Shaping an antibody against a bacterial DUF2249 domain

Let's begin with a tyrosine. It sits on a helix of our target, a bacterial DUF2249 domain-containing protein, and both chains of an antibody Fv close around it. We neither make nor test these antibodies: every structure and binding effect is a prediction.

Here is the target: MTTSFAATVNATEYPPHLKHKVIFETFDGLKAGEAMLLVNDHDPMPLHYQFELERPGIYEWEYIEKGPEWFRIRIGRIDGSSANA

And here is the starting Fv: VH: EVQLQESGPSLVKPSQTLSLTCSVTGDSVSSGGWSWIRKFPGNKLEYMGYITSNGNTFYHPSLKSRISITRDTSKNQYYLQLNSVTTEDTATYYCASISNGVWGAGTTVTVSS VL: DIVLTQSPATLSVTPGDSVSLSCRASQSVDDLLHWYQQKSHESPRLLIKYASESLSGIPSRFSGSGSGTDFTLSINSVETEDFGMYFCQQVGGWPLTFGGGTKLEIK

Modelled complex:
Amino acid sequence: MTTSFAATVNATEYPPHLKHKVIFETFDGLKAGEAMLLVNDHDPMPLHYQFELERPGIYEWEYIEKGPEWFRIRIGRIDGSSANA
Amino acid sequence: EVQLQESGPSLVKPSQTLSLTCSVTGDSVSSGGWSWIRKFPGNKLEYMGYITSNGNTFYHPSLKSRISITRDTSKNQYYLQLNSVTTEDTATYYCASISNGVWGAGTTVTVSS
Amino acid sequence: DIVLTQSPATLSVTPGDSVSLSCRASQSVDDLLHWYQQKSHESPRLLIKYASESLSGIPSRFSGSGSGTDFTLSINSVETEDFGMYFCQQVGGWPLTFGGGTKLEIK
């Protein structure tokens, strides 16, 4: 199983004004090929849009669990210089 | 620099499907996220939805049953399809780059018998 | 849906005046608010992202401030090229929403 995560962020543990900052700082700390696990109590569609705005082409977004009570998303860091395998 | 251009019919009859194309130059449609936005008469804007660099789509809840956003990376284009239109869908339709903050000039679509 | 209320609806000024445009959200969007400009016969363009973040290529006379529910776009010494529509967009909640706009026009 290759689903280990370099970091985990449970967004429900943070006040609203810190969620965006914590998530992006955590993502920015990932090395290419690493991933973080985001845990949330609702589908974070605005966050996905924010990733398209701020980190186009360098992230992956994969639902591990898609509700109804919990959403768990793998957010991966892509190595933009890597050849396709 | 990225440029976007909408194309499609200016007149569509009620109950038909509205199909619009956004042609992108200066950037790859596969490397970023792309939106469709419309402006109604009276200047109200509605964010219709977007397609991500990963190919995922996200739609306004009021349109979810009748909207589709797709892309063709070989043509560097992305598309809006809006089914079962009514006169309330009359608007100017814009395509837009999420990451660049750049919109097309818009295309006015009238839904009328 | 998060409602964005912009005021005033129209602002008539003489070039050289300094002005402030208001955007108020029905619930907190933190700093997740953008400002756009649309001049007559032009495409909209992004002026300010995340309430106050300046962008390359945008004149420094444009600035943004605020967080939570109350946001301001300021234009220091309006130039004739600045007349047009200004609207805010929140990107903190789904669906994403826009304000109704402020028209900046010559007095």

Numbering runs sequentially along each chain. Antibody residues carry VH or VL, and all others are the target's. Our tyrosine is Y49, with M45, P46, H48, E52 and L53 nearby. We compare each candidate with the parent, the best design so far.

We start with VH N56L in CDR-H2 and VL Q89V in CDR-L3. The predicted verdict is reduced binding. In the parent, VH N56 rests against H48 and VL Q89 grazes Y49. With both polar amides turned hydrophobic, the model cannot place the antibody reliably, and we cannot tell which mutation is responsible.

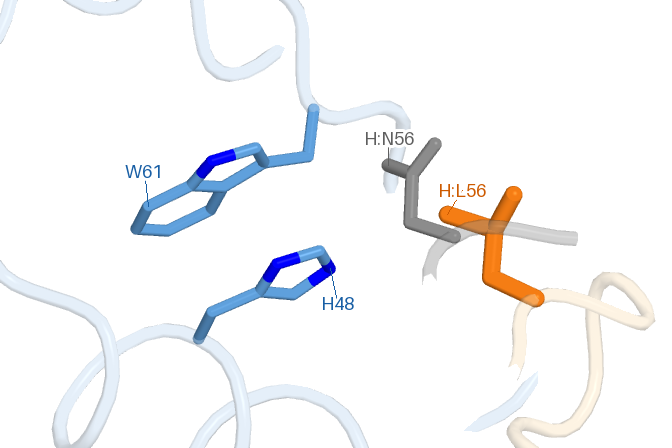
VH N56L near H48 and W61, with the old side chain gray, the new one orange and target residues blue. The close-ups each come from a single predicted structure, whose polar contacts are dashed; some don't hold up in repeat predictions, and the text doesn't count them.

VH S53Y, in CDR-H2: predicted binding is up against the parent. The serine's side-chain hydrogen bond to E52 goes, while the backbone one stays. The tyrosine lies against Y59 and hydrogen-bonds to the backbone of W61. That reach to the target's strands probably outweighs the losses, which include the VH N56 packing with H48. This becomes the parent.

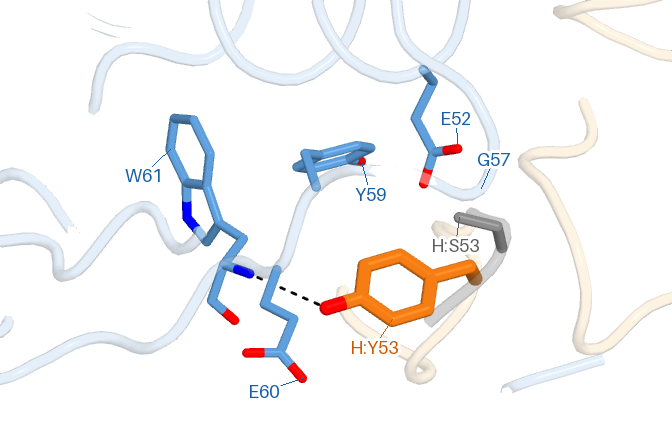
VH S53Y with E52, Y59 and W61.

Our model estimates that VL L96G, in CDR-L3, greatly diminishes binding. The leucine sits against Y49, and with glycine no dependable complex emerges. Removing the side chain likely leaves a hollow beside the ring and may loosen the loop.

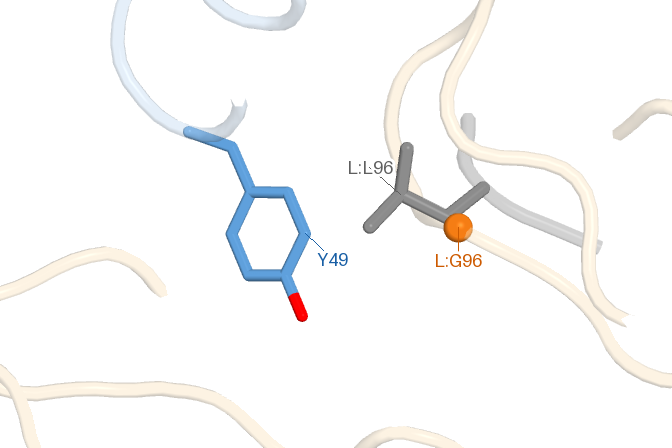
VL L96G beside Y49.

For VL W94M, in the same loop, the computed verdict is reduced binding. Methionine touches M45 and P46 just as tryptophan does, and VH Y53 even adds contact with G57. A flexible chain may cover this nonpolar patch less well than a broad, rigid ring.

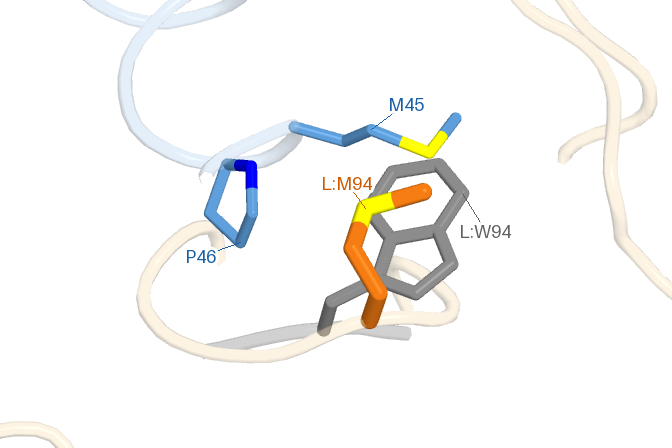
VL W94M with M45 and P46.

Now VL W94Y: predicted binding is down against the parent. Tyrosine also meets M45 and P46, so the contacts don't explain the drop. Taken with methionine, it suggests that tryptophan's size matters, beyond simply being aromatic.

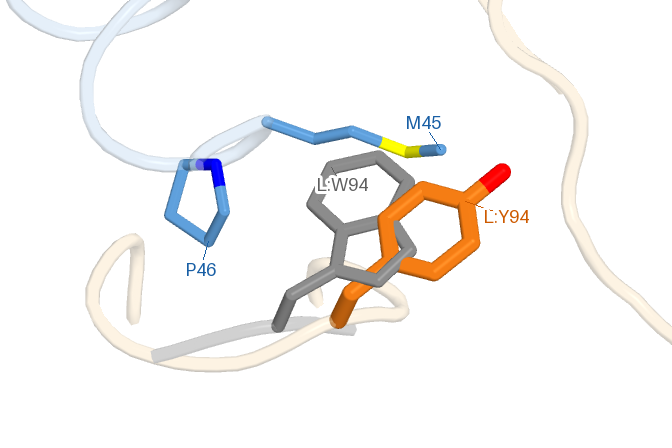
VL W94Y with M45 and P46.

The model estimates that VH N54R with VH F58Y, both in CDR-H2, leaves binding about unchanged. VH N54 hydrogen-bonds to the backbone of W61 in the parent, whereas arginine finds no lasting partner. VH Y58 keeps phenylalanine's contacts with M45 and H48 and adds a hydrogen bond to H48. A loss and a gain may cancel here. We keep the parent.

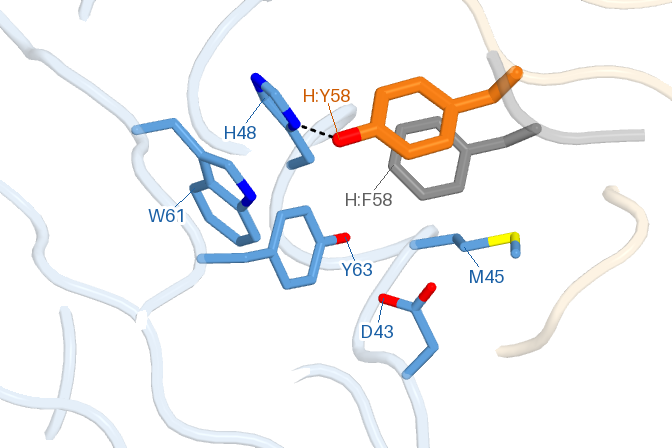
VH F58Y with M45, H48 and Y63.

The predicted verdict on VH F58W with VH I98V, the latter in CDR-H3, is reduced binding. Tryptophan keeps M45 and H48, hydrogen-bonds to H48 and reaches Y63. Valine, like isoleucine, touches Y49, E52 and L53. The shorter valine may fit less snugly, or tryptophan may be too bulky; this pair cannot tell us.

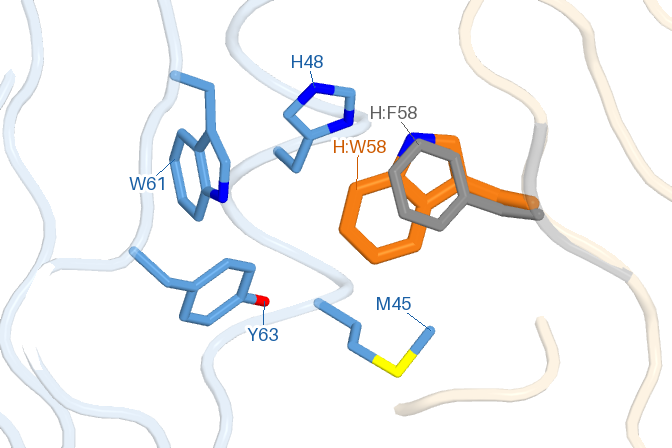
VH F58W with M45, H48 and Y63, the old binder laid onto the new pose.

VH N56D: computed binding is essentially flat. In this parent the asparagine only skims H48, W61 and Y63, and aspartate skims just W61 and Y63. So loose a contact seems to tolerate a charge without profiting from it, and the parent stays.

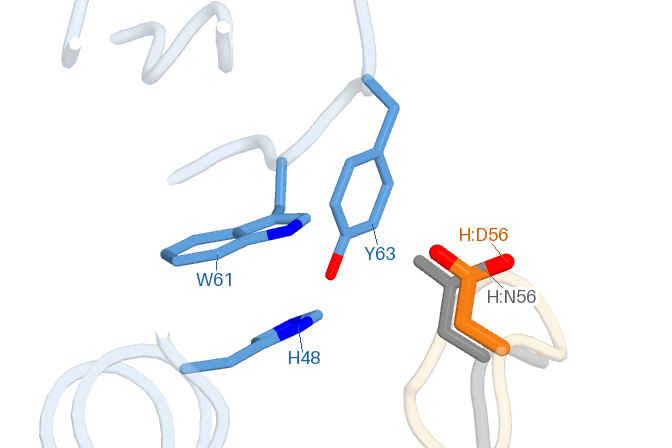
VH N56D near H48, W61 and Y63.

Our model estimates that VH I98A sharply diminishes binding. Isoleucine spans Y49, E52 and L53, and with alanine the placement of the antibody becomes uncertain. A methyl group presumably cannot fill that space along the helix.

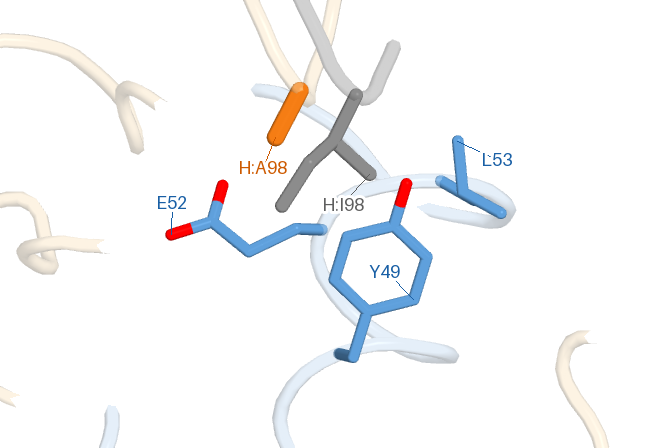
VH I98A with Y49, E52 and L53.

On VH Y50F, in CDR-H2, the predicted verdict is improved binding. The tyrosine hydrogen-bonds to the backbone at M45 and Y49, and leans on Y49. Phenylalanine gives up that bonding and nestles against both H48 and Y49. Burying a hydroxyl means stripping away its water, and perhaps these bonds do not repay the cost. We carry this mutation forward.

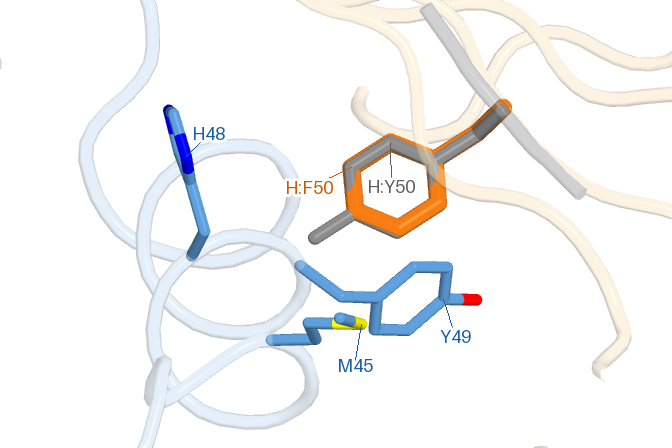
VH Y50F with M45, H48 and Y49.

VL G92V with VL W94Y, both in CDR-L3: predicted binding is down. Valine, like glycine, only brushes P46 and Q50. The tyrosine holds M45 but loses P46, and VH F50 slips off H48. The result agrees with VL W94Y alone, leaving the valine's own effect unknown.

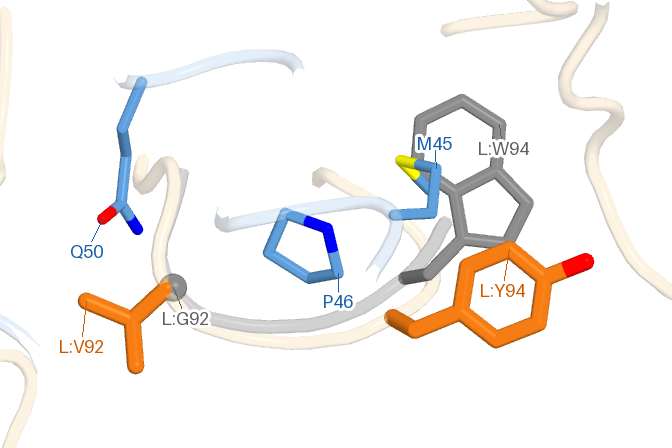
VL W94Y and VL G92V with M45, P46 and Q50.

The model estimates that VH F58Y with VL V91I, in CDR-L3, greatly boosts binding. VH Y58 keeps its ring against M45 and H48 and adds hydrogen bonds to H48 and Y63. VL I91 retains valine's contact with Y49 and its backbone hydrogen bond to Q50, perhaps with a fuller fit. Nearby, VH Y53 settles against E52 and VH N56 against H48. Neither mutation is tried alone, so the credit goes to the pair, and both enter the parent.

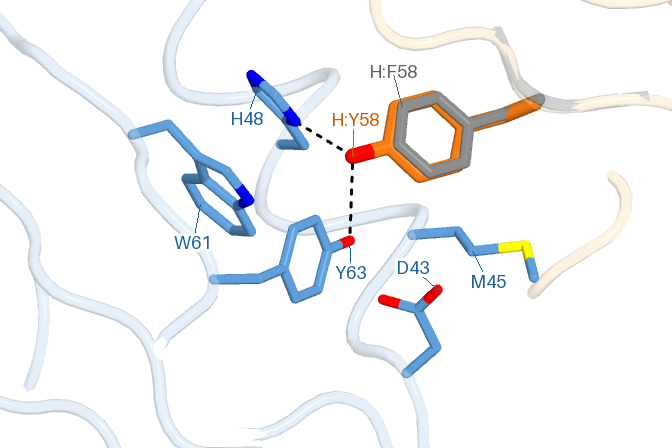
VH F58Y with M45, H48 and Y63.

The computed verdict on VH Y53F is reduced binding. The ring still meets Y59, now touches G57 and no longer lies against E52, although the backbone hydrogen bond there survives. Both this residue and VH N54 lose their hydrogen bonds to the W61 backbone. This hydroxyl, unlike the one at VH 50, seems to earn its place by tying the loop to the strand.

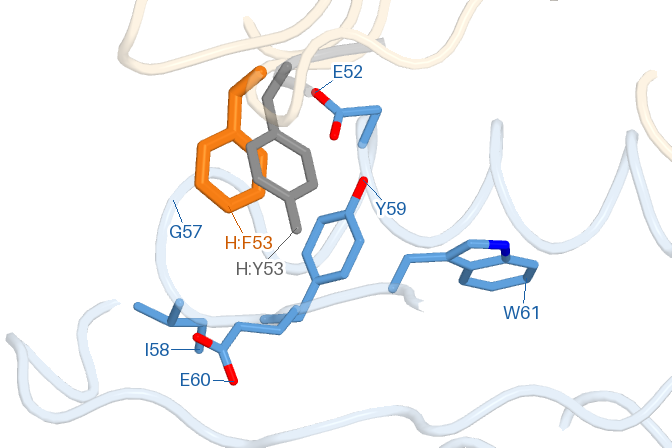
VH Y53F with E52, G57, Y59 and W61.

VH Y58D: predicted binding is down. Aspartate still touches M45 and hydrogen-bonds to H48, but loses the ring's packing against H48 and the bond to Y63. It also brings a negative charge close to D43, which likely repels it. VH N54 lets go of W61, and VH N56 draws back from H48.

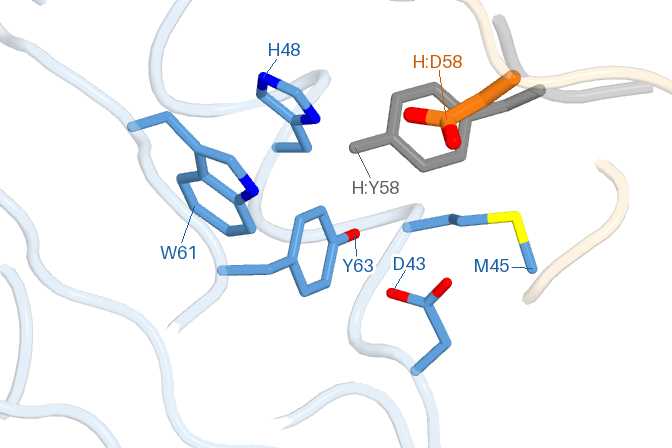
VH Y58D with D43, M45, H48 and Y63.

Our model estimates that VH Y58M diminishes binding. Methionine preserves the packing with M45 and H48, but the hydrogen bonds to H48 and Y63 disappear, as does the VH N56 packing with H48. Hydrophobic contact alone apparently falls short of tyrosine here.

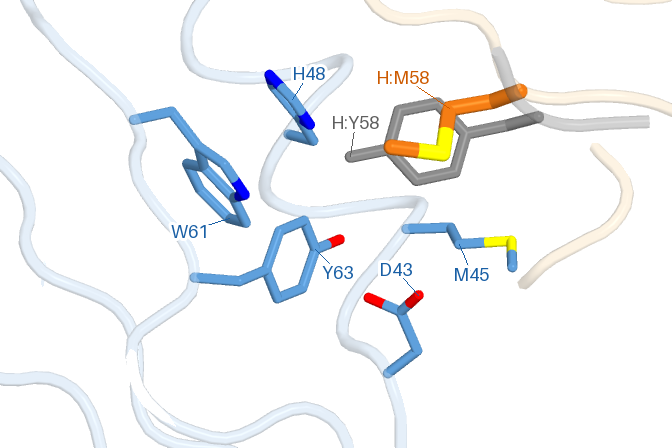
VH Y58M with M45, H48 and Y63.

The best design overall carries VH Y50F, VH S53Y, VH F58Y and VL V91I. It is predicted to bind far better than the start, with a confidently modelled interface.

Here is its sequence: VH: EVQLQESGPSLVKPSQTLSLTCSVTGDSVSSGGWSWIRKFPGNKLEYMGFITYNGNTYYHPSLKSRISITRDTSKNQYYLQLNSVTTEDTATYYCASISNGVWGAGTTVTVSS VL: DIVLTQSPATLSVTPGDSVSLSCRASQSVDDLLHWYQQKSHESPRLLIKYASESLSGIPSRFSGSGSGTDFTLSINSVETEDFGMYFCQQIGGWPLTFGGGTKLEIK

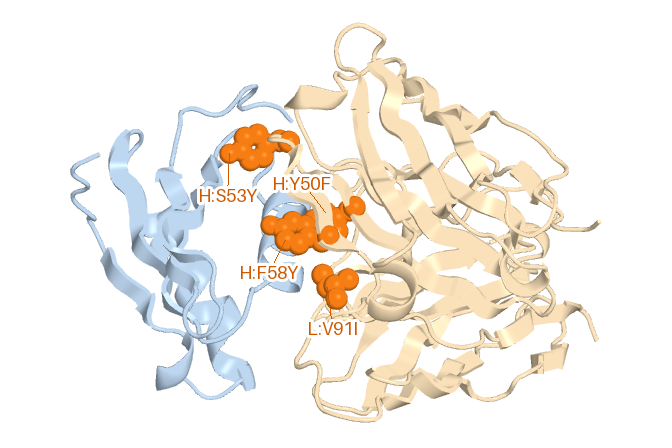
The final complex, target pale blue and antibody pale orange, with side chains that differ from the start as orange spheres.

So what does this target want? Around Y49, the predictions favor substantial hydrophobic side chains: phenylalanine at VH 50, isoleucine at VH 98 and leucine at VL 96, with isoleucine at VL 91 supported only as part of a pair. Over M45 and P46, they favor tryptophan at VL 94.

Toward the strands, they favor rings that also hydrogen-bond: tyrosine at VH 53 for Y59 and the W61 backbone, and tyrosine at VH 58 for H48 and Y63. Alongside, VH N54 bonds to W61, and the backbones of VH G33 and VH Y53 hold E52.

The predictions argue against cutting VL 96 or VH 98 down to a tiny residue, shrinking VL 94, removing the hydroxyl at VH 53 or placing an acid near D43. And they favor judging each hydroxyl by its surroundings, since the ring at VH 50 does better without one.